How does a small protein grip a surface where exposed hydrophobic side chains sit among acidic and basic ones? It has to cover the nonpolar groups without stranding a charge away from water or a partner. That is the problem for this 67-residue helical minibinder, whose target is a eukaryotic adenylate kinase isoenzyme 6 homolog. All structures and binding outcomes here are computed predictions, not measurements.

Target sequence: MQTSPDLRTYPNILITGTPGVGKTVMGEAVINSLKEKLNLTNYEYLNVSEIAKGEQFVEEFDSERDTYVLDEDKLLDHLEEKLSDLEKGFVIDYHSSELFPERWIDFVIVLRCDPDVLFKRLEKRGYSEQKVQENVDCEIFQVCSDEAQESYKPEIVFEKQNITIMDLNNNAEFIVSLVQNKIQK

Starting binder, the first baseline: EEISDEEFLEFAQEIFDGMDDPDFDPYKAIIERFIDKPGLEERLRETFSGIPRERIAELIEEVRARR

Predicted structure:
Amino acid sequence: MQTSPDLRTYPNILITGTPGVGKTVMGEAVINSLKEKLNLTNYEYLNVSEIAKGEQFVEEFDSERDTYVLDEDKLLDHLEEKLSDLEKGFVIDYHSSELFPERWIDFVIVLRCDPDVLFKRLEKRGYSEQKVQENVDCEIFQVCSDEAQESYKPEIVFEKQNITIMDLNNNAEFIVSLVQNKIQK
Amino acid sequence: EEISDEEFLEFAQEIFDGMDDPDFDPYKAIIERFIDKPGLEERLRETFSGIPRERIAELIEEVRARR
């Protein structure tokens, strides 16, 4: 499998967490910091939600469950093709960390945000009251954090508060240090 | 007129709080707000760790070109 951790030089970073915690801004900050501090220009940012939407991996109707579901097989096949490029490293952004085979990921960063702050952020996005409450409940009950801890080895899972610009800067520096330490080994 | 530390940080934090949109560049929004003030590039470097100097210069030129 060309996605084996033994074959790659550049660690893959998964940034996960409840919608609204700042995963996308963090992904850009990490890409920028890898260029500036490590002179690494071979990192690619993968926004999985946008990839699924842009490639039209539209959920087929599941007649057994009477609902629409994401076509995970097509999405994962597409991502595997990208991740097989051993000359690159990847910063992957998605709210559900259990989607990915464990072997694809070297470090998992779970971004956290106080529920009050998250509520205000999601309201600004124009979500319905129900959608806002569902996501805030997700954060209150630590759904994304628990999922990451259940899906990956604890030594590669890191929980980070991401509320302020100071948090953003500190978290990006932390992630760059993980990459640096891994590459030097 | 120099950029007020309080005004800059308050606006930058507000932009950061409001955006988790892959098509939105929060740095451009901040730059647009303060484009006419001296010392913007230095203030951005002080506030945001890791953003390359060349990236800041590109964003500033992009904002100026649209005006």

What happens when the binder takes two loop swaps, F24S and I51L?

Result: The mutant ranks better and becomes the baseline. Binder position 24 has no stable target partner before or after, and L51 grazes the target's N32 just as isoleucine does. Elsewhere, binder D20 and T47 settle against target G20 and I165 respectively, while binder S49 loses a hydrogen bond to target E173. The contacts do not reveal which swap helps.

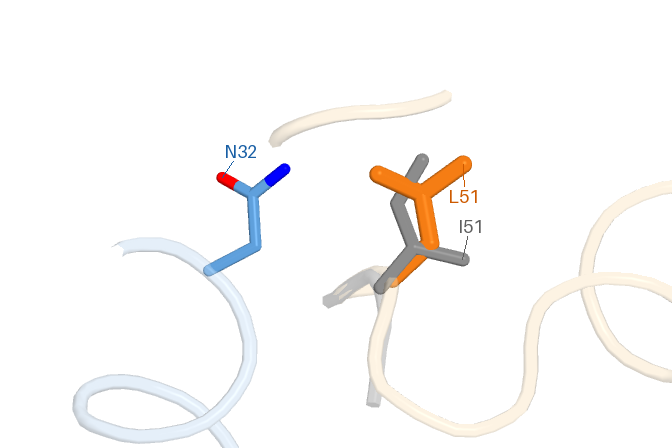
I51L beside target N32, with the old side chain in gray, the new one in orange and the target in blue. Throughout, dashed lines are the polar contacts of just the one model drawn; the text goes by what most predictions agree on, which may be fewer bonds.

How do R45K in helix 3 and S49P in the following loop fare?

Result: Together they rank far better, and both are carried forward. Lysine keeps arginine's salt bridge to target E36. Proline gives up a backbone hydrogen bond to target N169 and only brushes the target's E36, K37 and N169, but binder L51 now rests against target N32. Proline may stiffen the loop in a useful shape, though its effect cannot be separated from lysine's.

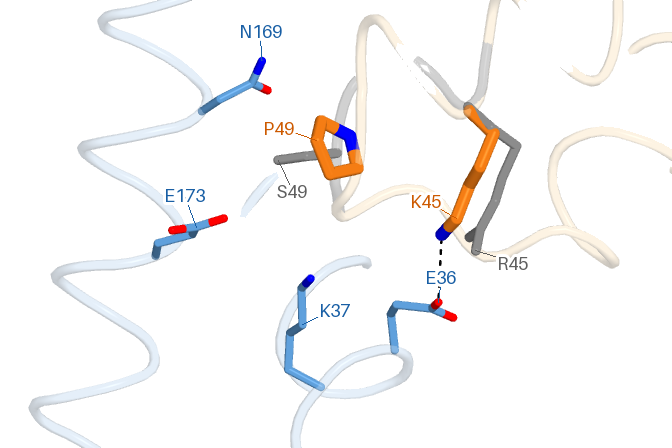
S49P and R45K with target E36, K37, N169 and E173.

Does E1S, at the binder's N-terminus, make a difference?

Result: The ranking is about level, so the baseline stays. Neither glutamate nor serine engages the target steadily. Binder F48 loses contact with target L168, at no evident cost.

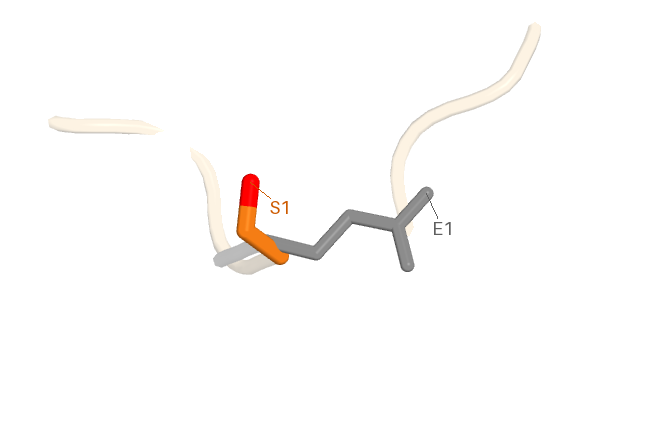
E1S, with no target residue near enough to draw.

What about F48Y in the loop after helix 3, together with R55L in helix 4?

Result: This pair ranks worse and is dropped. Binder F48 lies against target I165 and L168, whereas tyrosine keeps only I165. At binder position 55, leucine retains a glancing contact with target N32 but loses the one with target E28. A hydroxyl may be unwelcome beside nonpolar groups, or arginine's charge may be missed near the glutamate.

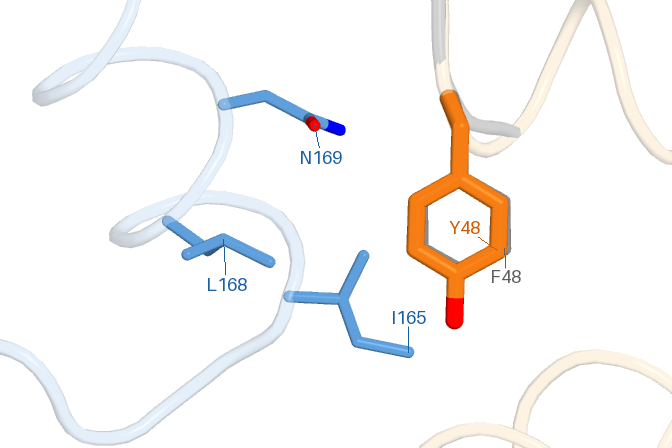
F48Y with target I165, L168 and N169.

And if F48Y is paired with T47M in helix 3?

Result: The mutant ranks far worse, and neither swap is kept. In the baseline, the backbone of binder T47 hydrogen-bonds to target N169, next to the nonpolar contacts of binder F48. The mutant cannot be placed reliably on the target, so its contacts offer no explanation. Both tyrosine mutants lose ground, but neither tests F48Y alone.

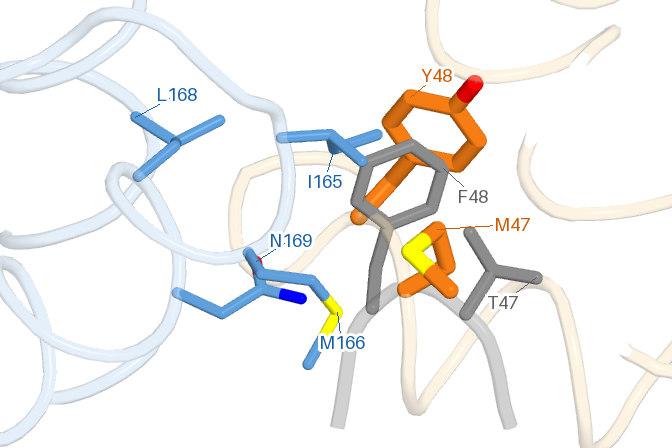
T47M and F48Y with target I165, M166, L168 and N169.

What follows from replacing two prolines, with P26Y in helix 2 and P49Y in the loop after helix 3?

Result: A far worse ranking leaves the baseline in place. Binder position 26 trades a faint contact with target V25 for one with target K124, and binder Y49 only skims target N169. The binder shifts, losing its K45 salt bridge and the packing of its F48 and L51 on target L168 and N32. New contacts from binder M19 to target V25 and binder R53 to target E36 apparently do not compensate.

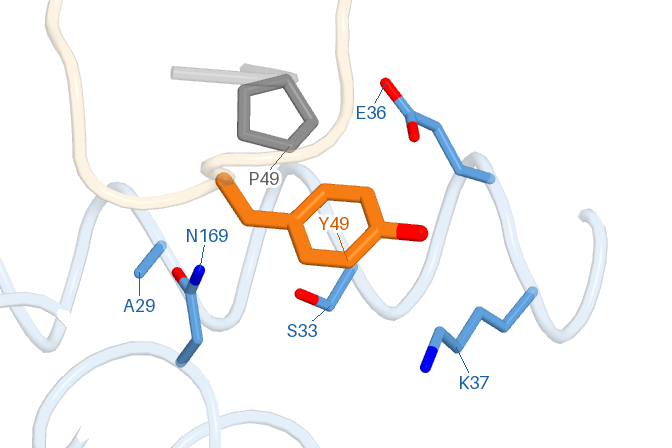
P49Y with target A29, S33, E36, K37 and N169, the old binder overlaid on the new pose.

How does P26F do alongside D23G, in the loop before helix 2?

Result: This mutant ranks better, and both swaps enter the baseline. Where proline hardly reaches target V25, phenylalanine packs against both V25 and L168 of the target, although binder F48 lets go of the latter. Glycine comes lightly up to target T24 and E28, where aspartate has no lasting contact. The gain could reflect better hydrophobic cover, removal of an acid near target E28, or both.

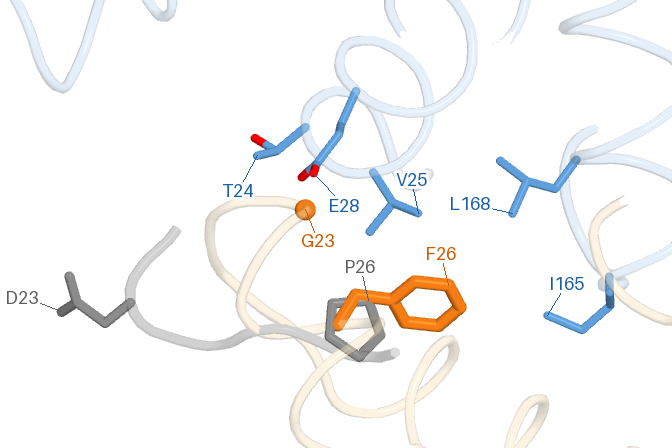
P26F and D23G with target T24, V25, E28, I165 and L168.

What does G18E do in helix 1?

Result: It ranks better and is kept. Glycine makes only marginal contact with target K124 and R125, while glutamate lies against that lysine, and binder F16 gains contact with target N162. An acid plausibly suits this basic patch, though no new salt bridge appears. Glutamate also favors a helix more than glycine does.

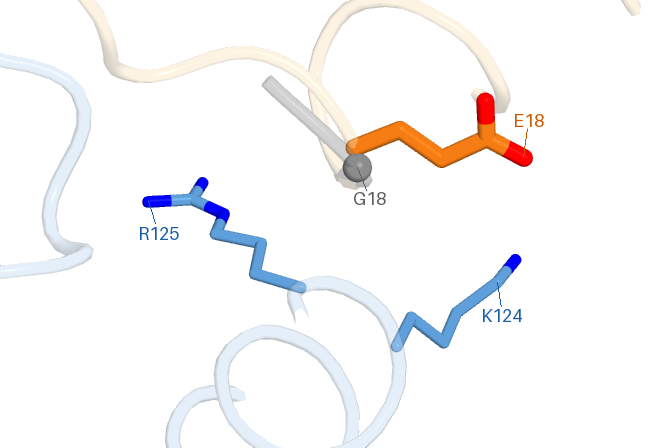
G18E with target K124 and R125.

How does the design respond to R53I in helix 4?

Result: It ranks far worse, so arginine stays. Binder R53 only grazes target E36, and isoleucine finds no regular partner, yet the whole binder moves. Its L9 and Q13 stop packing against target I165 and its P22 leaves target E50, while its F48 and L51 find new contacts. Arginine's charge may help orient the binder, but so light a contact does not explain so large a loss.

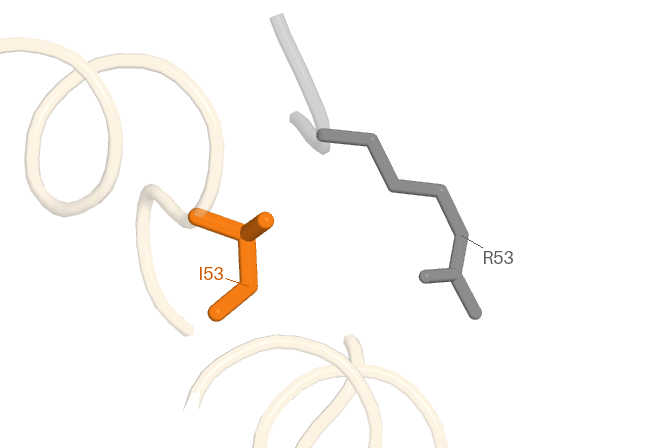
R53I, with the old binder overlaid on the new pose and no target residue within drawing range.

What is the effect of A12F in helix 1 plus T47I in helix 3?

Result: The combination ranks far worse and is set aside. Binder A12 fits against target I165, which phenylalanine scarcely touches. Binder L9 and Q13 also lose their packing there, and binder F16 loses target N162. Isoleucine preserves the backbone hydrogen bond to target N169. Crowding by the new ring is a reasonable guess, though T47I may contribute.

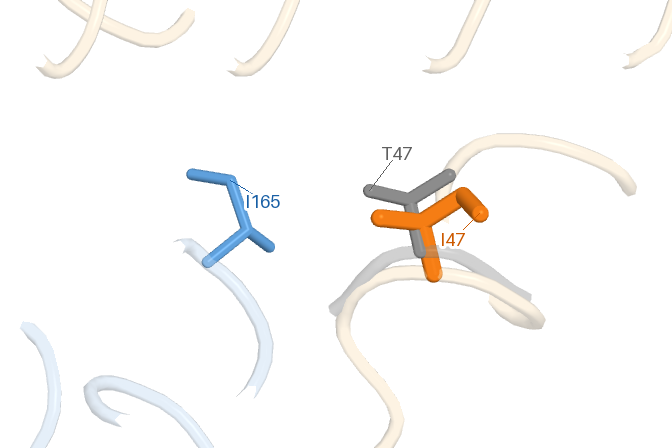
T47I with target I165.

Where do F26W in helix 2 and the loop swap L51F leave the design?

Result: They rank far worse than the baseline, which is retained. Tryptophan still covers target V25, but binder position 51 exchanges its seat on target N32 for a slight touch of target E36. Binder R53 gains a salt bridge to that glutamate, while helix 1 again loses packing against target I165 and N162. One or both larger rings may disturb how the binder sits.

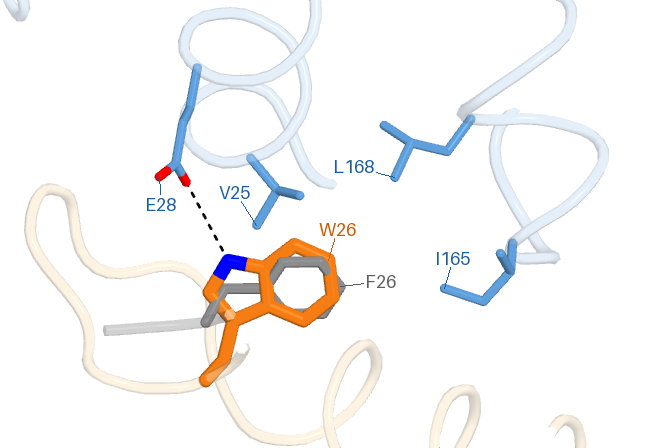
F26W with target V25, E28, I165 and L168.

What comes of Y27Q in helix 2?

Result: Glutamine ranks worse, and tyrosine remains. The ring lies against target E28, whereas glutamine makes no consistent contact. Binder A12 and Q13 also lose packing on target I165, as does binder F16 on target N162, suggesting that the ring helps position the neighboring helix.

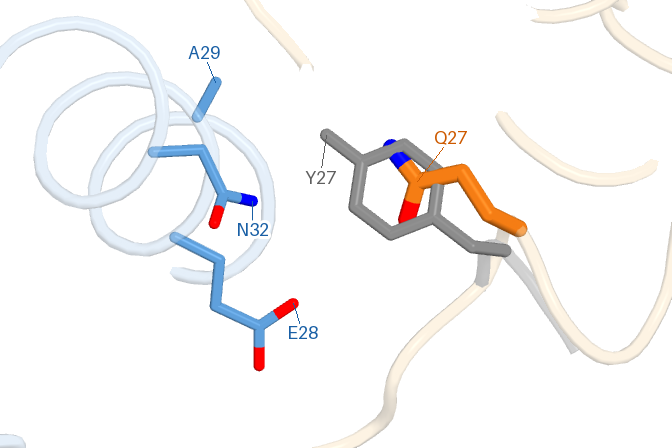
Y27Q with target E28, A29 and N32.

How does D20S, in the loop after helix 1, compare?

Result: The swap ranks worse and is not adopted. Aspartate forms a salt bridge with target R125 and a backbone hydrogen bond to target T24. Serine offers just a hydrogen bond to that arginine, probably a poor substitute for the charge pair and backbone link.

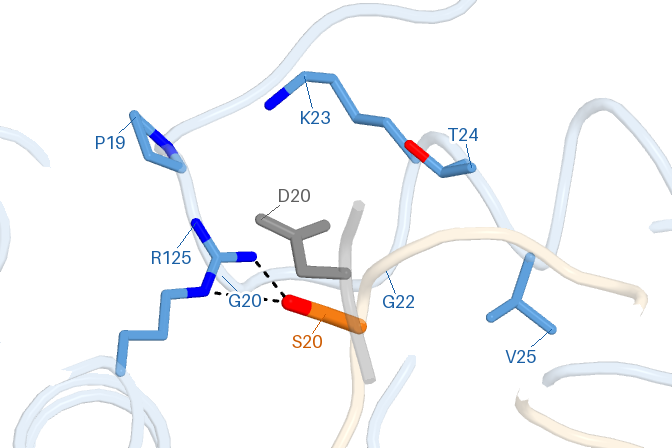
D20S with target G20, G22, K23, T24 and R125 among the residues drawn.

What if K45N in helix 3 joins P52Y in the loop before helix 4?

Result: The ranking is far worse, and the baseline holds. Asparagine loses the salt bridge to target E36. Tyrosine lies on target V25, away from proline's place against target N32 and E36. The backbone hydrogen bond between binder G50 and target S33 also goes, as do contacts with target N162 and E50. Lost charge, altered loop shape or both could be responsible.

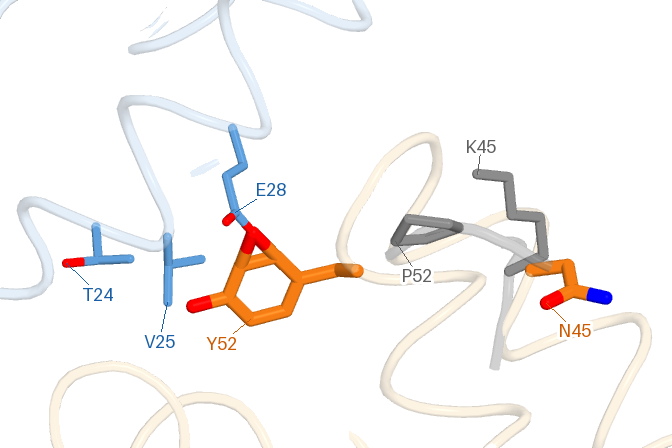
P52Y and K45N with target T24, V25 and E28, the old binder overlaid on the new pose.

How does a positive charge in helix 2, Y27R, fare?

Result: Arginine ranks far worse and is rejected. It might be expected to pair with target E28, against which tyrosine rests, but no dependable pose emerges to examine. Taken with Y27Q, this suggests that the position prefers an aromatic ring to a flexible polar chain.

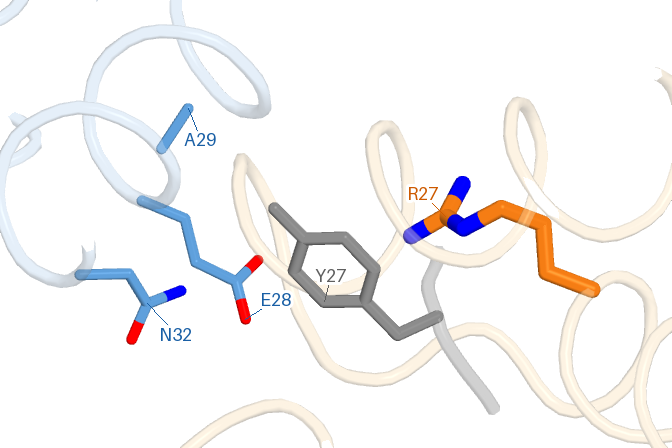
Y27R with target E28, A29 and N32, the mutant overlaid on the earlier design's pose.

What does P22G change in the loop between helices 1 and 2?

Result: The mutant ranks about the same, and proline is retained. Glycine gives up packing against target E50 for light contact with target T24 and V25. Binder D20 gains contact with target G20 and a hydrogen bond to the backbone of target G22, while binder F16 gains target G22 and loses target L168. These changes may simply cancel.

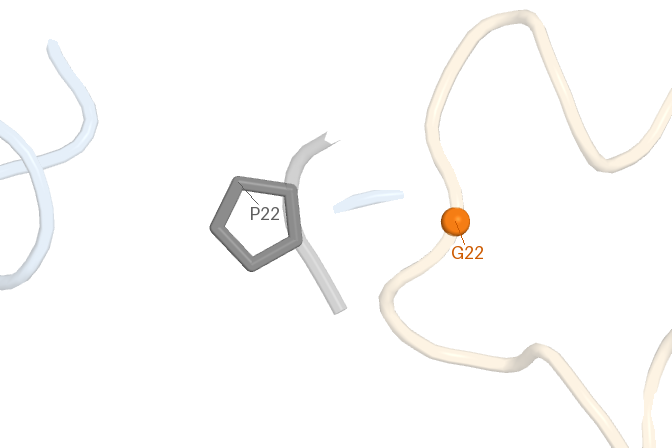
P22G, with the old binder overlaid on the new pose and no target residue close enough to show.

Which design ranks best overall?

It is the baseline carrying G18E, D23G, F24S, P26F, R45K, S49P and I51L. It ranks far better than the starting binder, and its interface is predicted with confidence.

Final sequence: EEISDEEFLEFAQEIFDEMDDPGSDFYKAIIERFIDKPGLEERLKETFPGLPRERIAELIEEVRARR

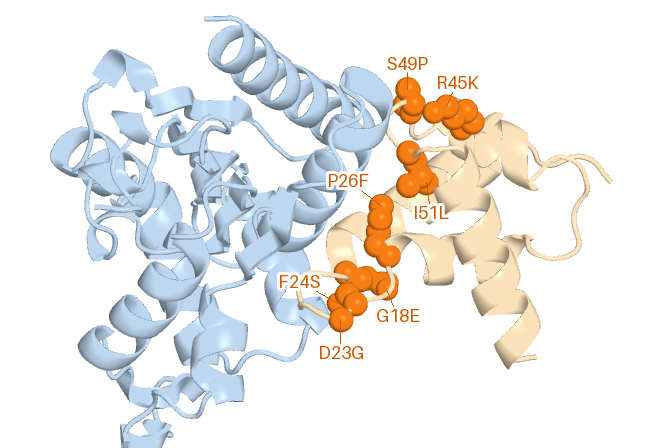
The final complex, with the target pale blue, the binder pale orange and side chains that differ from the start as orange spheres.

What does this target want from a binder?

The predictions favor close-fitting cover for target V25, I165 and L168, supplied by binder L9, a small A12 and the phenylalanines at 16, 26 and 48. Binder Q13 adds hydrogen bonds to the target backbone, and the backbones of binder T47 and G50 link to target N169 and S33.

Around that patch, they favor acids at binder positions 17, 18 and 20, facing target R121, K124 and R125, and bases at binder 45 and 53 near target E36. They also favor tyrosine at binder 27 against target E28, and a loop with P49, L51 and P52 near target N32 and E36.

Single swaps argue against removing the charge at binder 20 or 53, or the ring at 27. Paired swaps warn, less specifically, against extra bulk at binder 12, 47, 49, 51 and 52, replacing phenylalanine at 26 or 48, and neutralizing 45 or 55.